# Antibody Fv design against a phage protein

Target, a phage protein (possibly one domain of it): MIFEQELKDKGFEIKDNQLYYEFSDFELLRARVSEWDCADGTKALKVSDLRLMNPMEEGMAHMMISYSLYFRDINKFYELLTLLGYKIR

Starting Fv, numbered sequentially along each chain: VH: QVQLQQSGPELVRPGVSVKISCKGSGYNFTGYDHHWVKQSHAKSLEWIGVFVTNQDLTNYNQKFKGRATMTVDKSSSTAYMELARLTSEDSAIYYCARLYADRLRGYYDFYWGQGTSVTVSS VL: DIVLTQSPASLAVSLGQRATISCRASESLSDEDYSYLNWFQQKPGQPPKLLISAASNRESGVPARFIGSGSGTDFSLNIHPVEEDDTAMYFCQQDNRYPLTFGGGTKLEIK

Computed backbone of the complex, before any changes:
């Protein structure tokens, strides 16, 4: 998975096609991720179904972004989260 | 009205390539991803891959990677799929499809072309 | 790759009765919020048409007699009452992970 180590270094967890970031015991950021080929032979990270949830309560998740976003530069993903009001290290 | 018009039937010999076209109309072509699906005469469906039109990104089923090449001509609103080194197992109907999914709104949009029959005769 | 196993392979049902088609996945297709399983109908000589998305959401124009259900690895499509127009192939399809995969199909015939 492209950017896997960079994401882990920032405190994300990747399991299968899922991305997790724990802000607290009650606030978890979650998304679906996959690796994609660019026409020039480079790679991009697809992020979709970006959600915020409370892992201690069933049914508390809400979809923040349901569209697919593609990142060739992982820092743009961190900038998006910052714009949404979330602090990543 | 959304329409995906595919090129006509192909009868080819083993070992050659075929290139199928899929012209989209009635929608913003570059705003949608274009998928390719194989349906064998046993009725089974196999996903070949997708071209993300506005990003020039691809994802191929590994089974077809290296043999299938998906391209797009944005100026003519046409997607293409070329399949190389054909064998009799490649005889099938090939579909293009436009896919969009919005899970927040519970909206899915799958439009399929009419299919292109490819027959590989030995 | 995620394998989808459909059963039965073919099914003959009298008008007005219930048809039940099963789809089993080799791994979970569900998270806490969504099931990434779709159902397609393919009438003879036509391309597939989406009936059900997210396991249970009927697409616009699909009659209420088509009911999708299930989660995790086990999903079903129920058609009740079965009508003459329902003669078709039915496929489940997952969009949980690439490559996208389809079930082997179920042929429904009205006797």
């Amino acid at each position: 998975m492209i950017f896997e180590q960079e994401l882990k270094d920032k405190g994300f967890e990747i399991k299968d096609n899922q991305l997790y970031y724990e802000f607290s015991d009650f606030e978890l950021l979650r998304a679906r991720v996959s690796e994609w080929d660019c026409a020039d032979g480079t790679k991009a990270l697809k992020v979709s179904d970006l959600r915020l949830m409370n892992p201690m309560e069933e049914g508390m998740a809400h979809m923040m972004i349901s569209y697919s976003l593609y990142f060739r530069d992982i820092n743009k993903f961190y900038e998006l989260l910052t714009l949404l009001g979330y602090k990543i290290r | 009205q959304v329409q995906l018009q595919q090129s006509g039937p192909e009868l080819v010999r083993p070992g050659v390539s075929v290139k199928i076209s899929c012209k989209g109309s009635g929608y913003n072509f570059t705003g949608y991803d274009h998928h390719w699906v194989k349906q064998s005469h046993a009725k089974s469906l196999e996903w070949i891959g997708v071209f993300v039109t506005n990003q020039d990104l691809t994802n191929y089923n590994q089974k077809f990677k290296g043999r299938a090449t998906m391209t797009v001509d944005k100026s003519s609103s046409t997607a293409y799929m070329e399949l190389a080194r054909l064998t009799s197992e490649d005889s099938a109907i090939y579909y293009c499809a436009r896919l969009y999914a919005d899970r927040l709104r519970g909206y899915y949009d799958f439009y399929w072309g009419q299919g292109t029959s490819v027959t590989v005769s030995s | 790759d995620i394998v989808l196993t459909q059963s039965p392979a073919s099914l003959a049902v009298s008008l007005g009765q219930r048809a039940t088609i099963s789809c089993r996945a080799s791994e979970s297709l569900s998270d806490e919020d969504y099931s990434y399983l779709n159902w397609f109908q393919q009438k003879p000589g036509q391309p597939p048409k989406l009936l059900i998305s997210a396991a249970s959401n009927r697409e616009s124009g699909v009659p209420a007699r088509f009911i999708g259900s299930g989660s995790g690895t086990d999903f079903s499509l129920n058609i009740h009452p079965v009508e003459e127009d329902d003669t078709a192939m039915y496929f489940c399809q997952q969009d949980n992970r690439y490559p996208l995969t389809f079930g082997g199909g179920t042929k429904l015939e009205i006797k």

Everything said here about structure and binding comes from computation rather than measurement.

## Candidate 1

Is the light-chain Y36W+Y98K variant predicted to bind more tightly than the reference, the best design so far?

Result: No, far more weakly, and with no reliable pose. Tyr36 hydrogen-bonds to target Asp49 and Arg51, while Tyr98 rests against target Trp36 and hydrogen-bonds to Lys46. Both hydroxyls disappear, so either loss could matter.

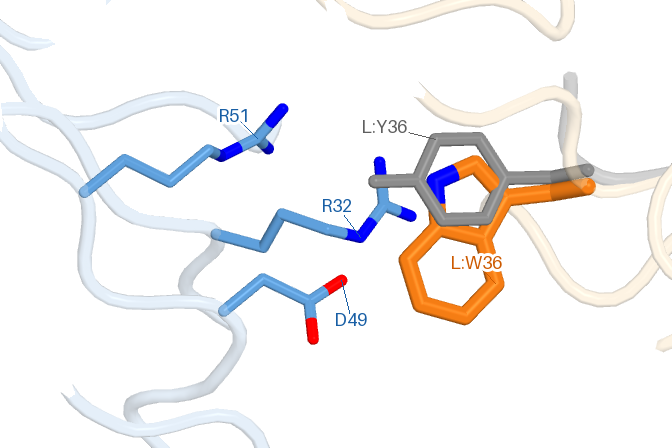
Light-chain Y36W overlaid on the earlier pose near target Arg32, Asp49 and Arg51, with the old side chain gray, the new orange and target residues blue. These views use one predicted model apiece and draw its polar contacts as dashes; only those that persist from model to model count as bonds in the text.

## Candidate 2

Is the binder improved by light-chain Y36R+Y98S?

Result: It appears not; predicted binding worsens greatly. No dependable pose emerges. Arg36 may be repelled by target Arg32 and Arg51, and Ser98 has no ring to lay against target Trp36.

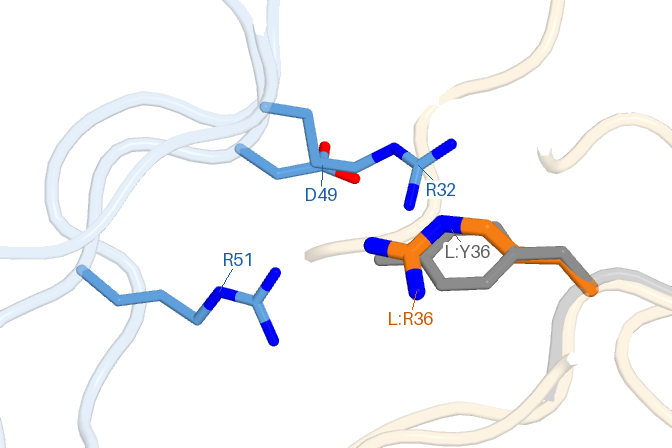
Light-chain Y36R overlaid on the earlier pose near target Arg32, Asp49 and Arg51.

## Candidate 3

How does light-chain D31Y rate for binding?

Result: Harmful, the model predicts. Asp31, in CDR-L1, forms salt bridges with target Arg30 and Arg51. Neutral tyrosine cannot, which may explain why the pose becomes uncertain.

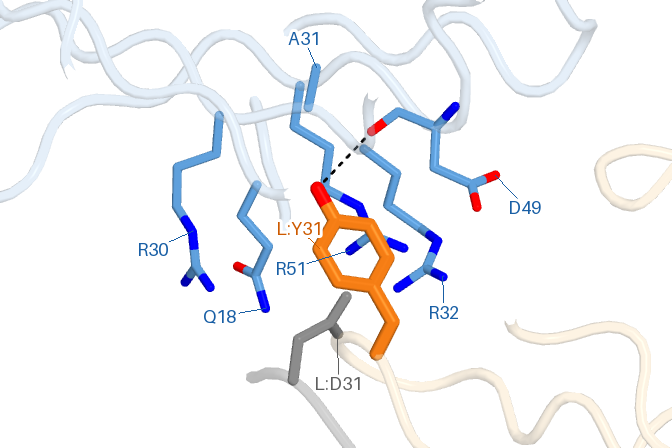
Light-chain D31Y near target Arg30, Arg32 and Arg51.

## Candidate 4

Does heavy-chain D102N make the binder less sticky toward the target?

Result: Yes, it is predicted to be less sticky, with no clear pose. Asp102, in CDR-H3, hydrogen-bonds to target Ser66. Asparagine could do likewise, so the contacts leave this unexplained.

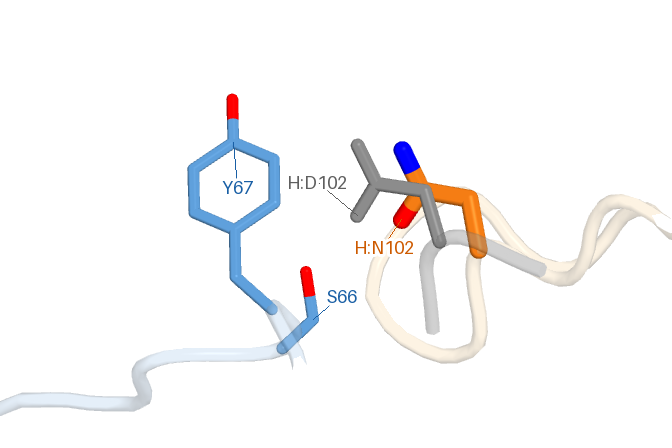
Heavy-chain D102N near target Ser66 and Tyr67.

## Candidate 5

Is binding gained or reduced with heavy-chain D33F+D56N?

Result: Sharply reduced in the prediction, which settles on no pose. Asp33 only grazes target Tyr70, and Asp56 brushes target Asp37, Cys38 and Ala39. Such faint contacts do not account for the drop.

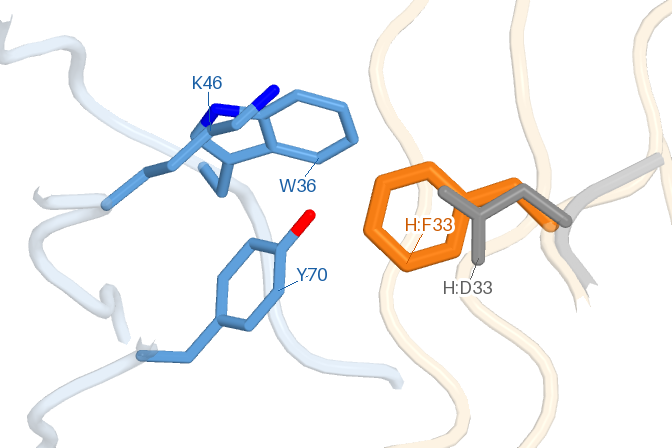
Heavy-chain D33F overlaid on the earlier pose near target Trp36, Lys46 and Tyr70.

## Candidate 6

Does the variant with heavy-chain Y100V + light-chain E32R bind more tightly?

Result: No; predicted binding is weaker and the pose unreliable. Tyr100 only skims target Tyr67, whereas Glu32 forms a salt bridge with target Arg30. Reversing that charge may cause repulsion, though neither swap is tested alone.

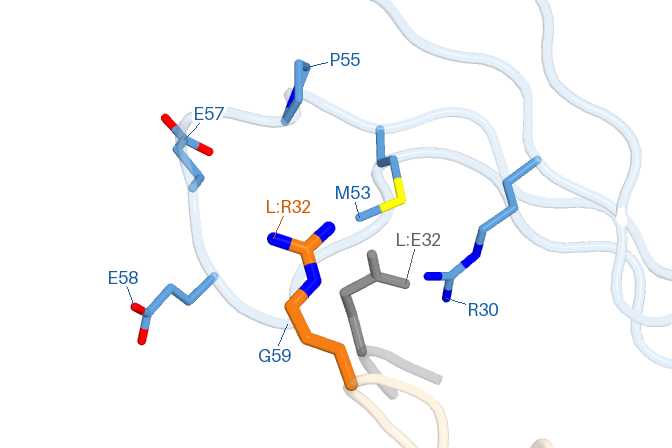
Light-chain E32R near target Arg30 and Met53.

## Candidate 7

Is the binder improved by heavy-chain D102W?

Result: It appears not; modelled binding falls steeply, without a trustworthy pose. Tryptophan replaces the carboxylate that bonds to target Ser66. Since asparagine also does worse, charge may matter here, with bulk an added penalty.

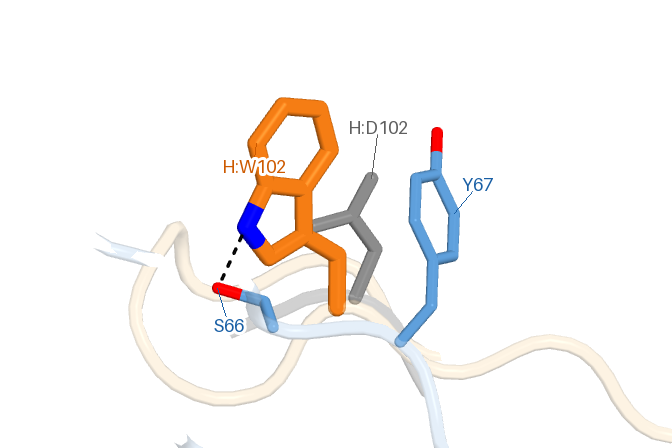
Heavy-chain D102W near target Ser66 and Tyr67.

## Candidate 8

How does heavy-chain L104I rate?

Result: Harmful to predicted binding, leaving the pose in doubt. Leu104 nestles against target Met63 and Ser66. Isoleucine is the same size but branches nearer the backbone, perhaps disturbing the fit of CDR-H3.

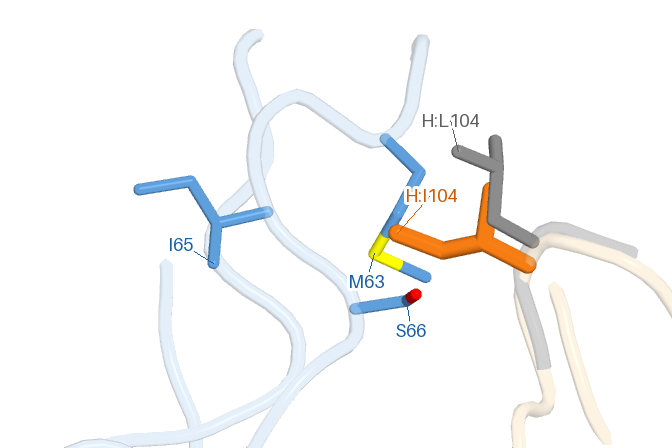
Heavy-chain L104I overlaid on the earlier pose near target Met63, Ile65 and Ser66.

## Candidate 9

Does heavy-chain Q55E make the binder less sticky?

Result: No, it is predicted to be stickier. In CDR-H2, Glu55 keeps the packing against target Tyr70 and the backbone hydrogen bond to Arg72. Its side-chain hydrogen bond to that arginine becomes a salt bridge, plausibly adding attraction without changing shape. This candidate becomes the reference.

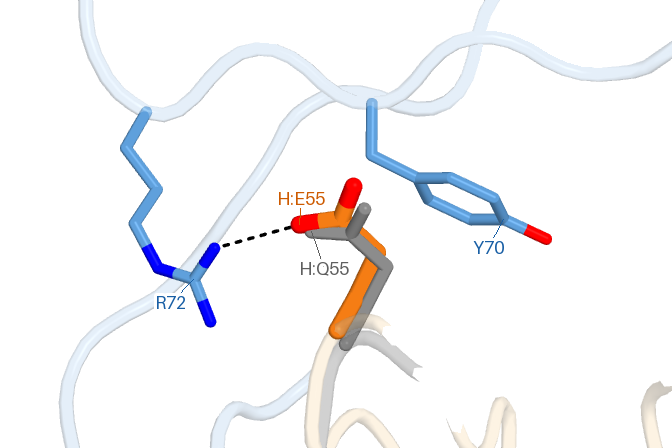
Heavy-chain Q55E near target Tyr70 and Arg72.

## Candidate 10

Is binding gained or reduced with heavy-chain E55I+L104V?

Result: Greatly reduced, by prediction, with no credible pose. Ile55 cannot form the salt bridge to target Arg72. Val104 offers less surface to target Met63 and, like isoleucine, branches early. Either could contribute.

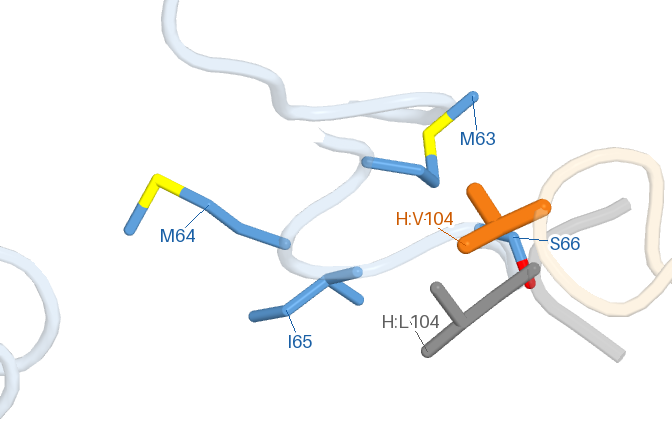
Heavy-chain L104V overlaid on the earlier pose near target Met63 and Ser66.

## Candidate 11

Does the heavy-chain L57Y variant bind more tightly than the reference?

Result: No; predicted binding is much weaker, and no firm pose is found. Leu57, in CDR-H2, sits among target Cys38, Ala44 and Tyr70, a hydrophobic spot probably too cramped for tyrosine.

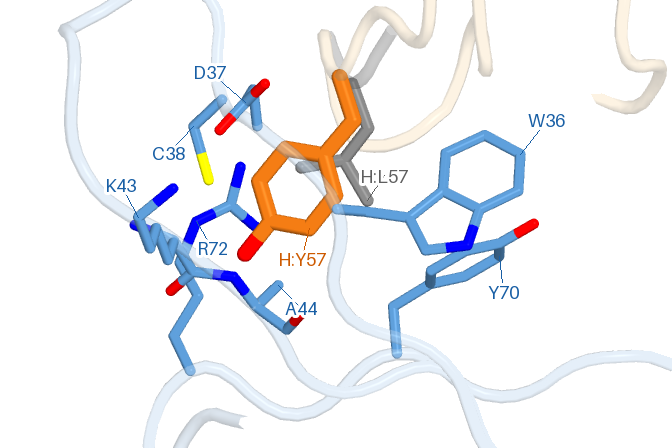
Heavy-chain L57Y overlaid on the earlier pose near target Cys38, Ala44 and Tyr70.

## Candidate 12

Is the binder improved by heavy-chain T58F+A101P?

Result: It appears so in the prediction. Phe58 retains threonine's backbone hydrogen bond with target Asp37 and adds packing against Asp37, Cys38 and Ala39. Pro101, like alanine, makes no lasting contact here but might stiffen CDR-H3. Heavy-chain Asp102 loses its bond to target Ser66. Credit cannot be divided between the swaps, and both enter the reference.

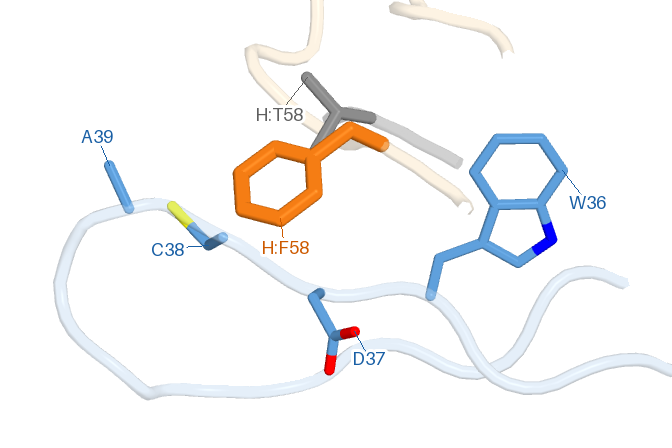
Heavy-chain T58F near target Asp37, Cys38 and Ala39.

## Candidate 13

How does heavy-chain L104F + light-chain D33Q rate?

Result: Most likely neutral for predicted binding. Phe104 trades contacts with target Met63 and Ser66 for packing against Asp49. Gln33 gives up the salt bridge to target Arg51 and touches Ala61, while light-chain Asp31 gains a bridge to target Arg32. Gains and losses may cancel, and the reference stays.

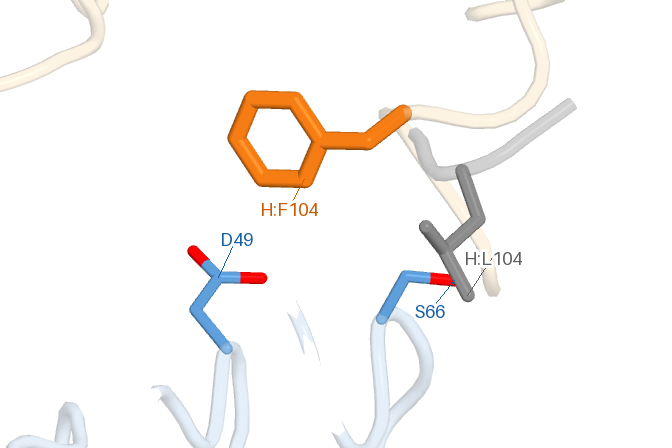
Heavy-chain L104F near target Asp49 and Ser66, with the old binder overlaid on the new pose.

## Candidate 14

Does heavy-chain L57T make the binder less sticky?

Result: Yes, less sticky in the model. Thr57 still touches target Trp36, Cys38 and Tyr70 but no longer reaches Ala44 or Arg72. A new backbone hydrogen bond between heavy-chain Asp56 and target Ala39 apparently cannot compensate. With tyrosine also worse, leucine seems the better fit.

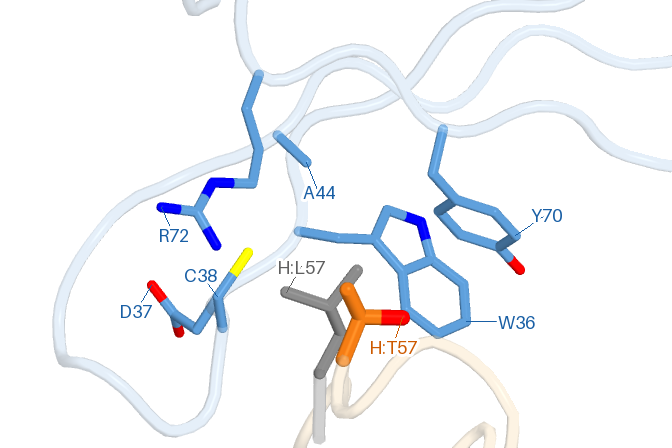
Heavy-chain L57T near target Trp36, Cys38, Ala44, Tyr70 and Arg72.

## Candidate 15

Is binding gained or reduced with light-chain E32P?

Result: Gained, according to the prediction. Pro32 gives up the salt bridge to target Arg30, keeps contact with Met53 and adds Gly59. Light-chain Asp31 gains a bridge to target Arg32, heavy-chain Tyr100 settles against target Tyr67, and heavy-chain Asp102 regains its bond to target Ser66. Proline may hold CDR-L1 in a favorable shape. This candidate becomes the reference.

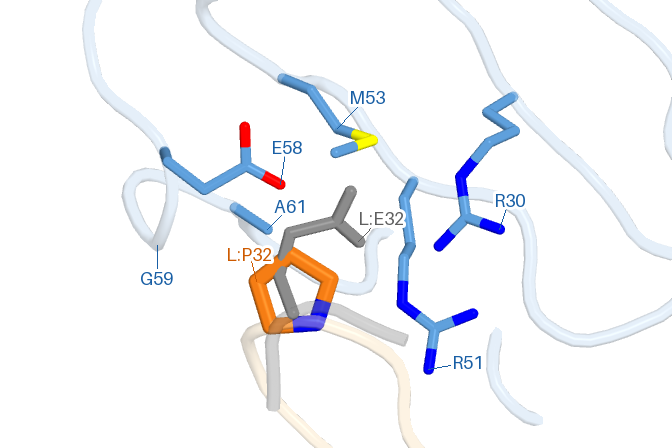
Light-chain E32P near target Arg30, Met53 and Gly59.

## What the predictions favor

The best design carries heavy-chain Q55E+T58F+A101P and light-chain E32P, and is predicted to bind far better than the start, with a well-defined interface.

Final sequence: VH: QVQLQQSGPELVRPGVSVKISCKGSGYNFTGYDHHWVKQSHAKSLEWIGVFVTNEDLFNYNQKFKGRATMTVDKSSSTAYMELARLTSEDSAIYYCARLYPDRLRGYYDFYWGQGTSVTVSS VL: DIVLTQSPASLAVSLGQRATISCRASESLSDPDYSYLNWFQQKPGQPPKLLISAASNRESGVPARFIGSGSGTDFSLNIHPVEEDDTAMYFCQQDNRYPLTFGGGTKLEIK

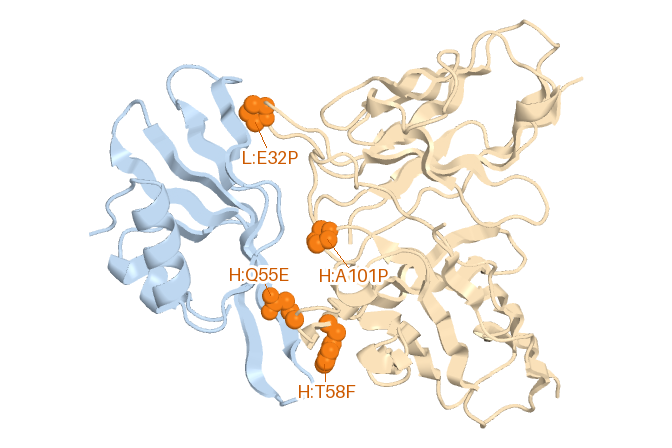
The final complex, with the target pale blue, the binder pale orange and the changed side chains as orange spheres.

The predictions favor acidic side chains facing the target's arginines: heavy-chain Glu55 at Arg72, and light-chain Asp31 at Arg30, Arg32 and Arg51. Not every salt bridge is needed, since light-chain position 32 does better with proline against target Met53 and Gly59.

Around target Trp36 and Tyr70, they favor medium-sized hydrophobic packing from heavy-chain Leu57, with Phe58 alongside, though Phe58 is tested only with Pro101. Heavy-chain Asp102 and Leu104 suit the target's Met63 to Tyr67 stretch, and light-chain Tyr36 and Tyr98 supply both packing and hydrogen bonds.

They disfavor removing the charge from light-chain Asp31 or heavy-chain Asp102, replacing both light-chain tyrosines together, putting tyrosine or threonine at heavy-chain 57, and using early-branching side chains at heavy-chain 104.